The target is a lipocalin-like domain-containing protein from Roseiarcaceae bacterium H3SJ34-1.

Target sequence: MGQDSSLRARFYGTWKLIGVDRMDPASGDKLGAGAVQTGFICYTDESRVMVLICRQEPDGSEPVFTSYAGSWHIEGDAVIHTVEMATRKPWVGTRQVRHFTFEGNRLILTPPTSHDFNHNKITQRSLTWEKVSQAR

Starting minibinder sequence: QEEVDLKDIGLNLKQFEELMNSDDDDPNTRVKVLSAKKLPDGKIEYTAVKLKRENGKWKPVGPAQRRVAAIEHIYNQ

Modelled complex:
């Protein structure tokens, strides 16, 4: 599948993280919703991607941020984030694959399956992002 | 003293622990990694314990457990 300029334009702008779901990819069973955090992802027409995620600790201590930035492009049904800088140093230089689905004003990004210590299995996460309304 | 044998993939133990804890996890739990090493087949063998926040303190929930995971399942969060 070639890259479609109209599809590419659907990514442009800023999206706010509103939910995370976790599932067992073998059975399709939901394993519970992840904790909702504050976060933004921004895609530009210069092919820049910027991600900032903030988690407030339950004890009221200083918030914890994770962030990365780099370039992006579409490969079939996935958006690829090529990481140039990150708070998680091991991510620098990696390709972060995200399968995407658009649903109204929402973008669903699904990373590859990952190891989950708490569930002692391989799980799949799905992150729901909602388009930020433009200021007037 | 535990030794971290992850040098050929460029990680220290703290960085590996950060990969093991997702930002979207339950904020009242975390995984504490005690040791980790790369196996000859390229997988990572590690020992970790689940912690739960109780009365403002992190406390172990159960014993440390040894696990083996493929590196690609740890990196892509």
């Amino acid at each position: 599948m070639g890259q479609d300029s109209s599809l590419r334009a659907r990514f442009y702008g800023t999206w706010k993280l509103i939910g995370v779901d976790r599932m067992d990819p073998a059975s399709g069973d939901k394993l519970g919703a992840g904790a909702v955090q504050t976060g933004f992802i921004c895609y530009t027409d210069e092919s820049r991607v910027m991600v900032l995620i903030c988690r407030q600790e339950p004890d009221g201590s200083e918030p914890v941020f994770t962030s990365y930035a780099g370039s992006w492009h579409i490969e079939g049904d996935a958006v690829i984030h090529t990481v140039e800088m990150a708070t998680r140093k091991p991510w620098v230089g990696t390709r972060q694959v995200r399968h995407f689905t658009f649903e109204g004003n929402r973008l669903i990004l699904t990373p590859p399956t990952s190891h989950d210590f708490n569930h002692n299995k391989i799980t799949q996460r799905s992150l729901t992002w909602e388009k930020v309304s433009q200021a007037r | 003293q535990e030794e971290v044998d992850l040098k050929d993939i460029g990680l220290n133990l703290k960085q590996f622990e950060e990969l093991m804890n997702s930002d979207d996890d339950d904020p009242n739990t975390r995984v504490k990694v005690l040791s980790a090493k790369k196996l000859p087949d390229g997988k990572i063998e590690y020992t970790a314990v689940k912690l739960k926040r109780e009365n403002g303190k992190w406390k172990p929930v159960g014993p440390a457990q040894r696990r083996v995971a493929a590196i690609e399942h740890i990196y892509n969060q």

All structures and effects on binding described here are computational predictions, not laboratory measurements.

## Trial 1

It would seem that Q to E at position 15 of the binder, with Q to N at position 77, leaves predicted affinity much higher. Q15, in the first helix, only grazes target K89 and P90, whereas the negatively charged E15 forms a salt bridge with the lysine and rests against the proline. N77 keeps a backbone hydrogen bond to target R125 but loses one to R98. Neither mutation is tested alone, and both pass into the parent, the best design so far.

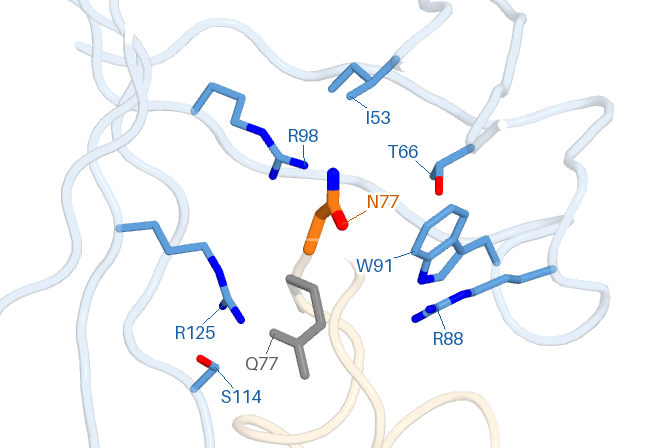
Q to N at position 77, with the old side chain gray, the new one orange and target residues, including R98 and R125, blue. Dashes in these pictures mark polar contacts in a single prediction; a bond that most other predictions lack is treated as absent in the text.

## Trial 2

With D to P at position 23 and V to L at position 31, predicted binding goes down. Proline keeps the loop's backbone hydrogen bond to target R55, but replaces the aspartate's hydrogen bond to target T66 and salt bridge to R88 with packing. L31 lies against target F117, as valine does. This pair alone cannot show which mutation is responsible.

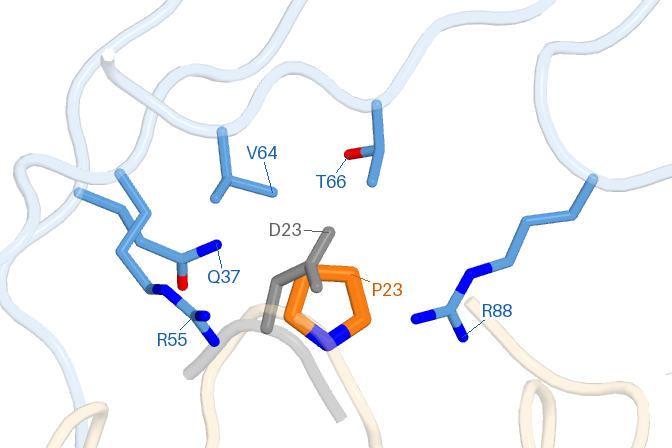
D to P at position 23, beside target R55, T66 and R88.

## Trial 3

In a word, the prediction for E to D at position 18 is worse. E18 hydrogen-bonds through its backbone to target R88, which D18 hardly reaches, and binder D23 switches its salt bridge from target R88 to R125. Since the charge is unchanged, a local shift in fit may be the cause.

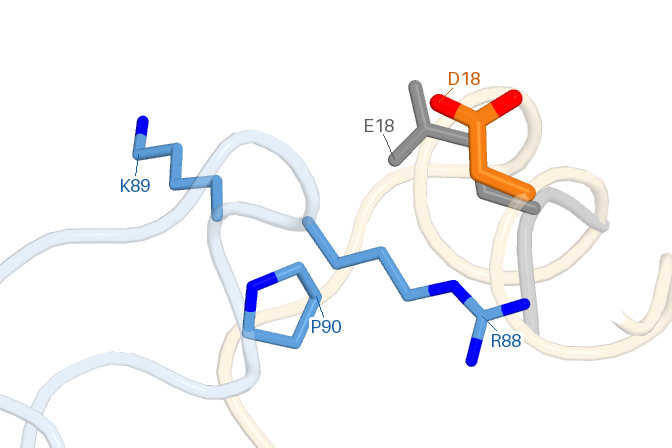
E to D at position 18, near target R88, K89 and P90.

## Trial 4

The model suggests that Y to M at position 75 leaves affinity lower than before. Both side chains meet target P90, while the backbone hydrogen bond moves from target Q96 to W91. Binder E18, S22 and D23 lose hydrogen bonds, so the cost may arise away from the mutation itself.

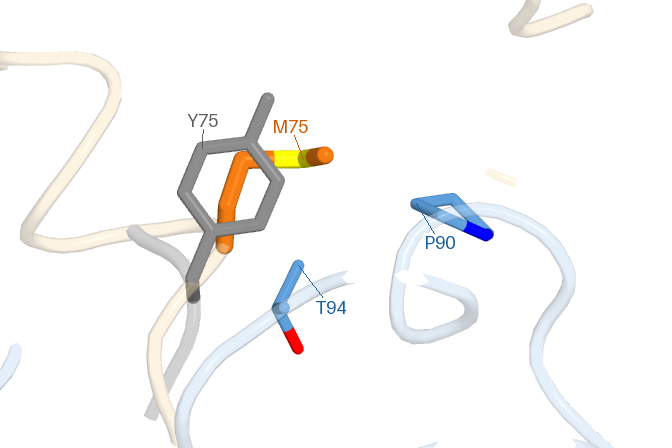
Y to M at position 75, with target P90 and T94.

## Trial 5

It would seem that V to L at position 31, on its own, leaves predicted affinity much lower. The longer strand residue retains target F117 and adds contact with N118, but binder E15 loses target P90, and binder E18 and N21 lose backbone hydrogen bonds to target R88. Extra bulk at one patch may unseat another, which could also account for trial 2.

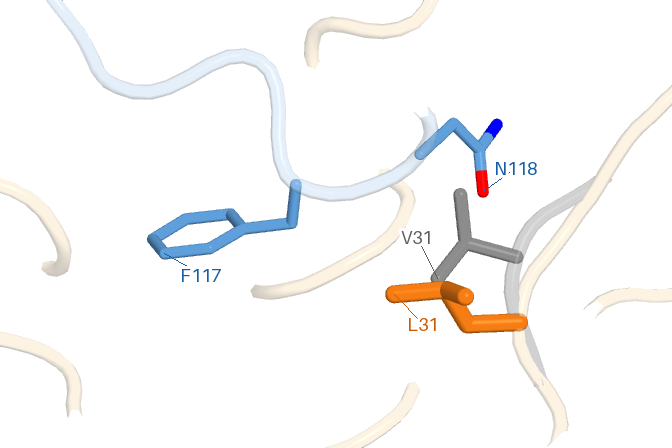
V to L at position 31, beside target F117 and N118.

## Trial 6

With D to N at position 24, predicted binding drops sharply. In the parent, this loop aspartate forms salt bridges with target R22 and R125, touches V20, and makes backbone hydrogen bonds to G34 and A35. The variant cannot be placed reliably on the target. Asparagine is similar in size but neutral, which points to a need for negative charge beside these arginines.

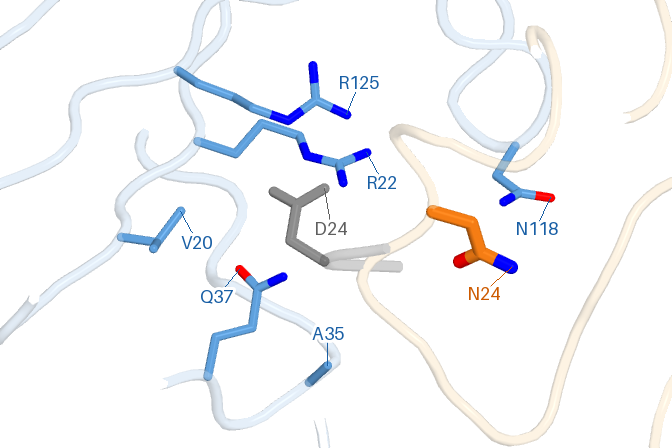
D to N at position 24, overlaid on the parent's pose near target R22 and R125.

## Trial 7

In short, the prediction for D to P at position 23 with R to E at position 67 is much worse. P23 again trades polar contacts for packing. E67 still touches target F117 but lacks the arginine's packing and hydrogen bond with target N120, and binder Y46 no longer leans on target H115. The charge reversal is a plausible cause, though it is not isolated.

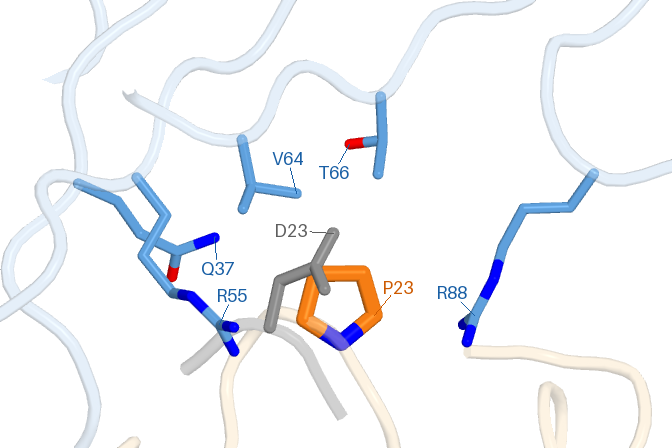
D to P at position 23, among target R55, V64, T66 and R88.

## Trial 8

The model suggests that E to L at position 18 with N to E at position 76 leaves affinity far lower than before. In the parent, the E18 backbone bonds to target R88, and N76, in the second helix, sits against target P112. No dependable binding arrangement emerges for the variant, so contacts cannot separate the removal of one charge from the addition of another.

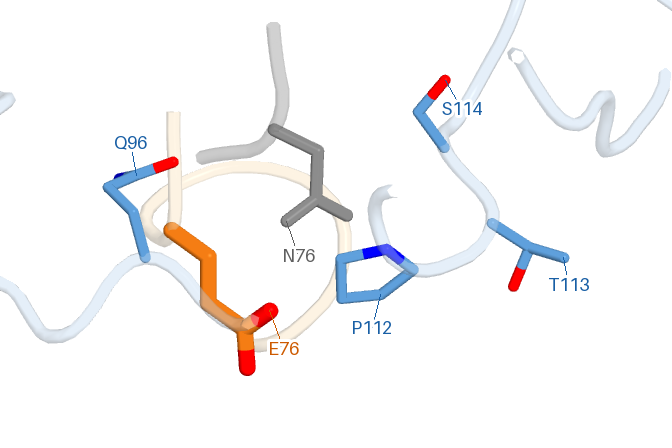
N to E at position 76, overlaid on the parent's pose near target P112, T113 and S114.

## Trial 9

It would seem that L to I at position 19 with D to F at position 23 leaves predicted affinity much lower. Isoleucine reshapes a helix side chain that touches target P90, while phenylalanine puts a large nonpolar ring where aspartate bonds to target T66 and R88. Either could spoil the fit, but the modelled complex is too uncertain to tell.

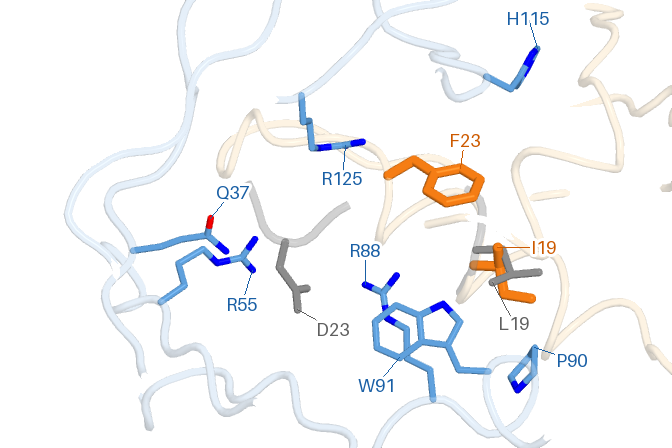
D to F at position 23 and L to I at position 19, overlaid on the parent's pose near target R55, R88 and P90.

## Trial 10

With E to Y at position 18 and A to I at position 48, predicted binding falls steeply. Both mutations add bulk, one beside target R88 and the other where a small strand alanine meets target F117. Crowding is possible, although the variant has no trustworthy placement in which to check it.

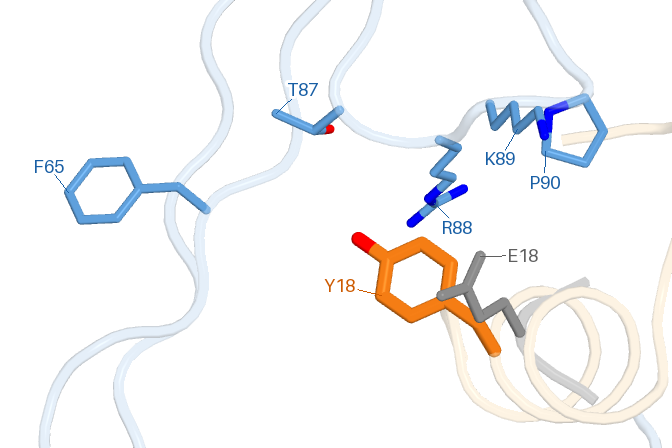
E to Y at position 18, with target T87, R88, K89 and P90.

## Trial 11

In a word, the prediction for S to Y at position 22 with R to L at position 53 is worse. Y22 exchanges the serine's hydrogen bond to target R125 for packing against T66 and R88. L53 touches target P58 and D59 but cannot form the arginine's salt bridges with E57 and D59. The new packing apparently fails to repay the lost interactions.

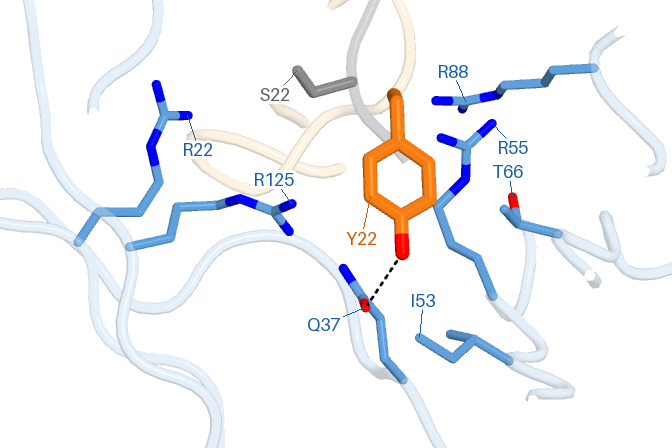
S to Y at position 22, near target T66, R88 and R125.

## Trial 12

The model suggests that R to G at position 67 leaves affinity far lower than before. Glycine removes the side chain that lies along target F117 and hydrogen-bonds to N120, and it may also loosen the strand. The binder's position becomes uncertain. Together with trial 7, this suggests that the arginine's reach and hydrogen bonding matter.

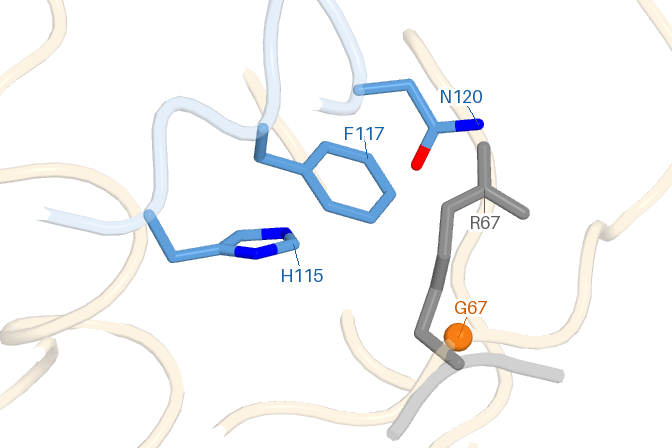
R to G at position 67, with target H115, F117 and N120.

## Trial 13

It would seem that K to A at position 14, D to P at position 23 and A to V at position 69 together leave predicted affinity about where it was. Position 14 has no consistent target contact either way, V69 meets target H115 as alanine does, and P23 again rests against target T66 and R88. The effects may be small or may cancel, and the parent from trial 1 stays.

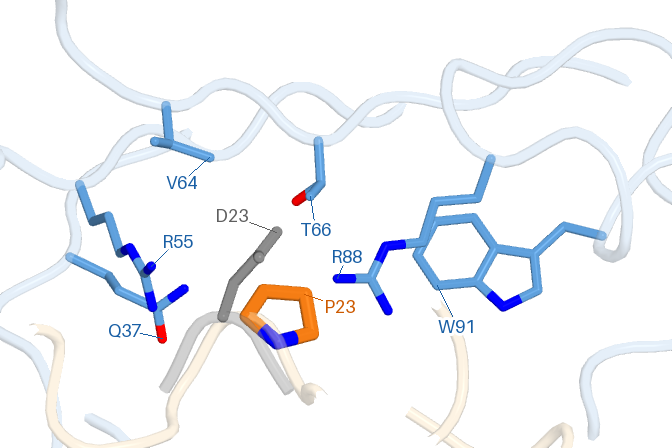
D to P at position 23, near target R55, T66, R88 and W91.

## Trial 14

With E to D at position 18, D to P at position 26 and Y to M at position 75, predicted binding goes up. D26 only brushes target G34, whereas P26 makes a backbone hydrogen bond to target R55 and may stiffen the loop. D18 loses the bond to target R88, and M75 keeps the tyrosine's contacts with target P90 and Q96.

The mutations at positions 18 and 75 are each unfavorable alone, so either the proline outweighs them or they act differently in combination. All three enter the new parent.

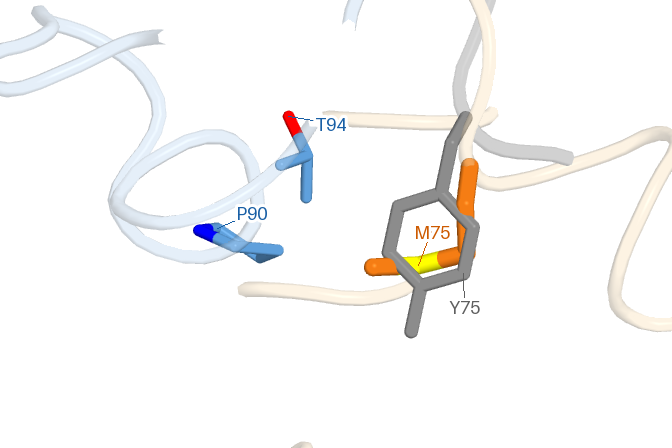
Y to M at position 75, beside target P90 and T94.

## Trial 15

In a word, the prediction for D to P at position 23 is better. Proline gives up the hydrogen bond to target T66 and the salt bridge to R88, but keeps the packing against I53 and T66 and the backbone bond to R55. Binder S22 gains hydrogen bonds to target R55 and R125, and binder M20 reaches target F117.

A more rigid loop may present these neighbors better. Earlier trials with P23 include other mutations and use a different parent, and either difference could explain the contrast. P23 is carried forward.

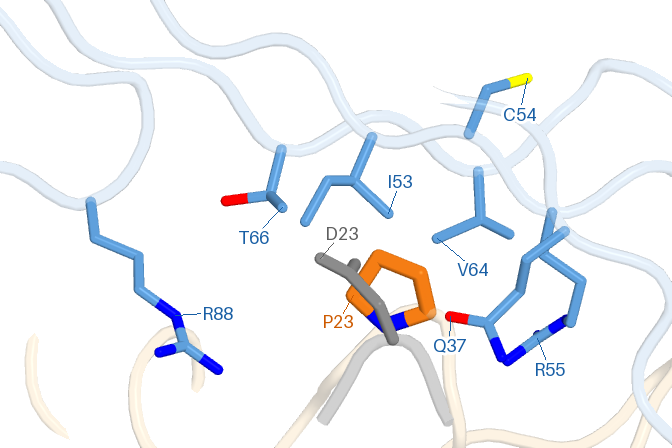
D to P at position 23, with target I53, R55, T66 and R88.

## Trial 16

The model suggests that R to Q at position 53, R to F at position 67 and H to W at position 73 leave affinity far lower than before. The mutations remove the charge that pairs with target D59, remove the side chain that hydrogen-bonds to target N120, and enlarge a residue nestled against target S114, H115 and I122. Without a reliable complex, the loss cannot be apportioned.

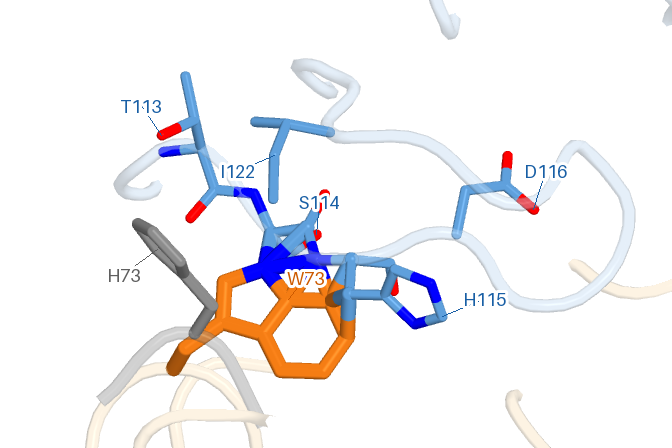
H to W at position 73, overlaid on the parent's pose near target S114, H115 and I122.

## Trial 17

It would seem that A to F at position 48 leaves predicted affinity lower. Both residues touch target F117, but binder Q65 loses its contact with that ring, and binder M20 and P26 lose target H115 and A33, respectively. The larger side chain probably displaces its neighbors, consistent with the isoleucine in trial 10.

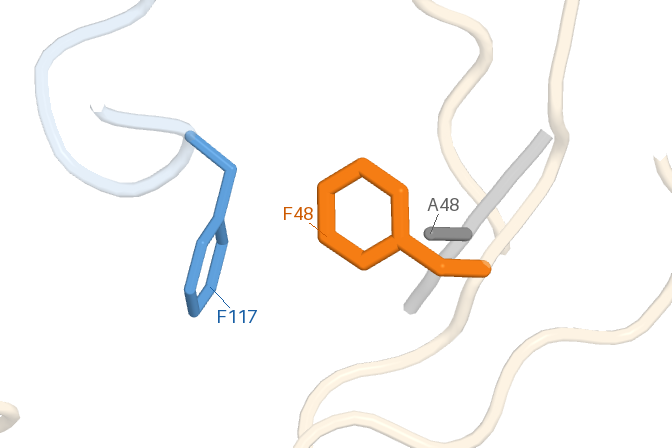
A to F at position 48, beside target F117.

## Final design

The best design comes from trial 15 and is predicted to bind far better than the starting sequence. It carries E15, D18, P23, P26, M75 and N77.

Final sequence: QEEVDLKDIGLNLKEFEDLMNSPDDPPNTRVKVLSAKKLPDGKIEYTAVKLKRENGKWKPVGPAQRRVAAIEHIMNN

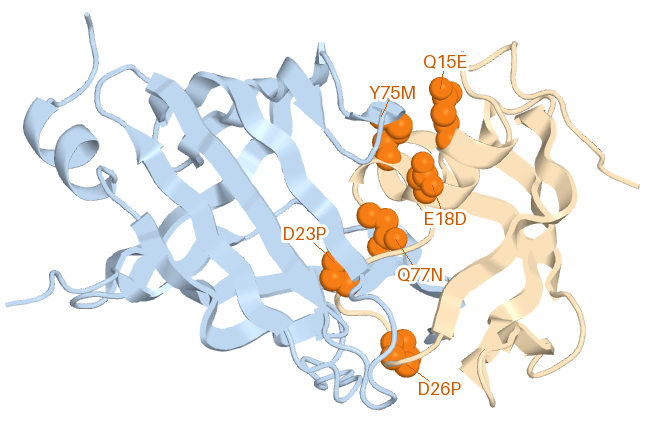
The final complex, with the target pale blue, the binder pale orange and side chains that differ from the start as orange spheres.

The predictions favor a binder loop that offers negative charge to target R22 and R125 and backbone hydrogen bonds to target R55. Binder D24 is the clearest case for charge, whereas the best design has proline in place of aspartate at positions 23 and 26.

Around target H115, F117 and N120, the predictions favor compact binder residues at V31 and A48 and a long, hydrogen-bonding arginine at position 67. Binder Y46 and H73 also line this patch, binder E15, L19 and M75 cover target P90, and binder R53 pairs with target D59, though their individual contributions are less certain.

The changes to avoid, by these predictions, are neutralizing position 24, enlarging position 31 or 48, and replacing R67. An added local contact can come with losses elsewhere, so the favored side chains are those that let all these patches engage together.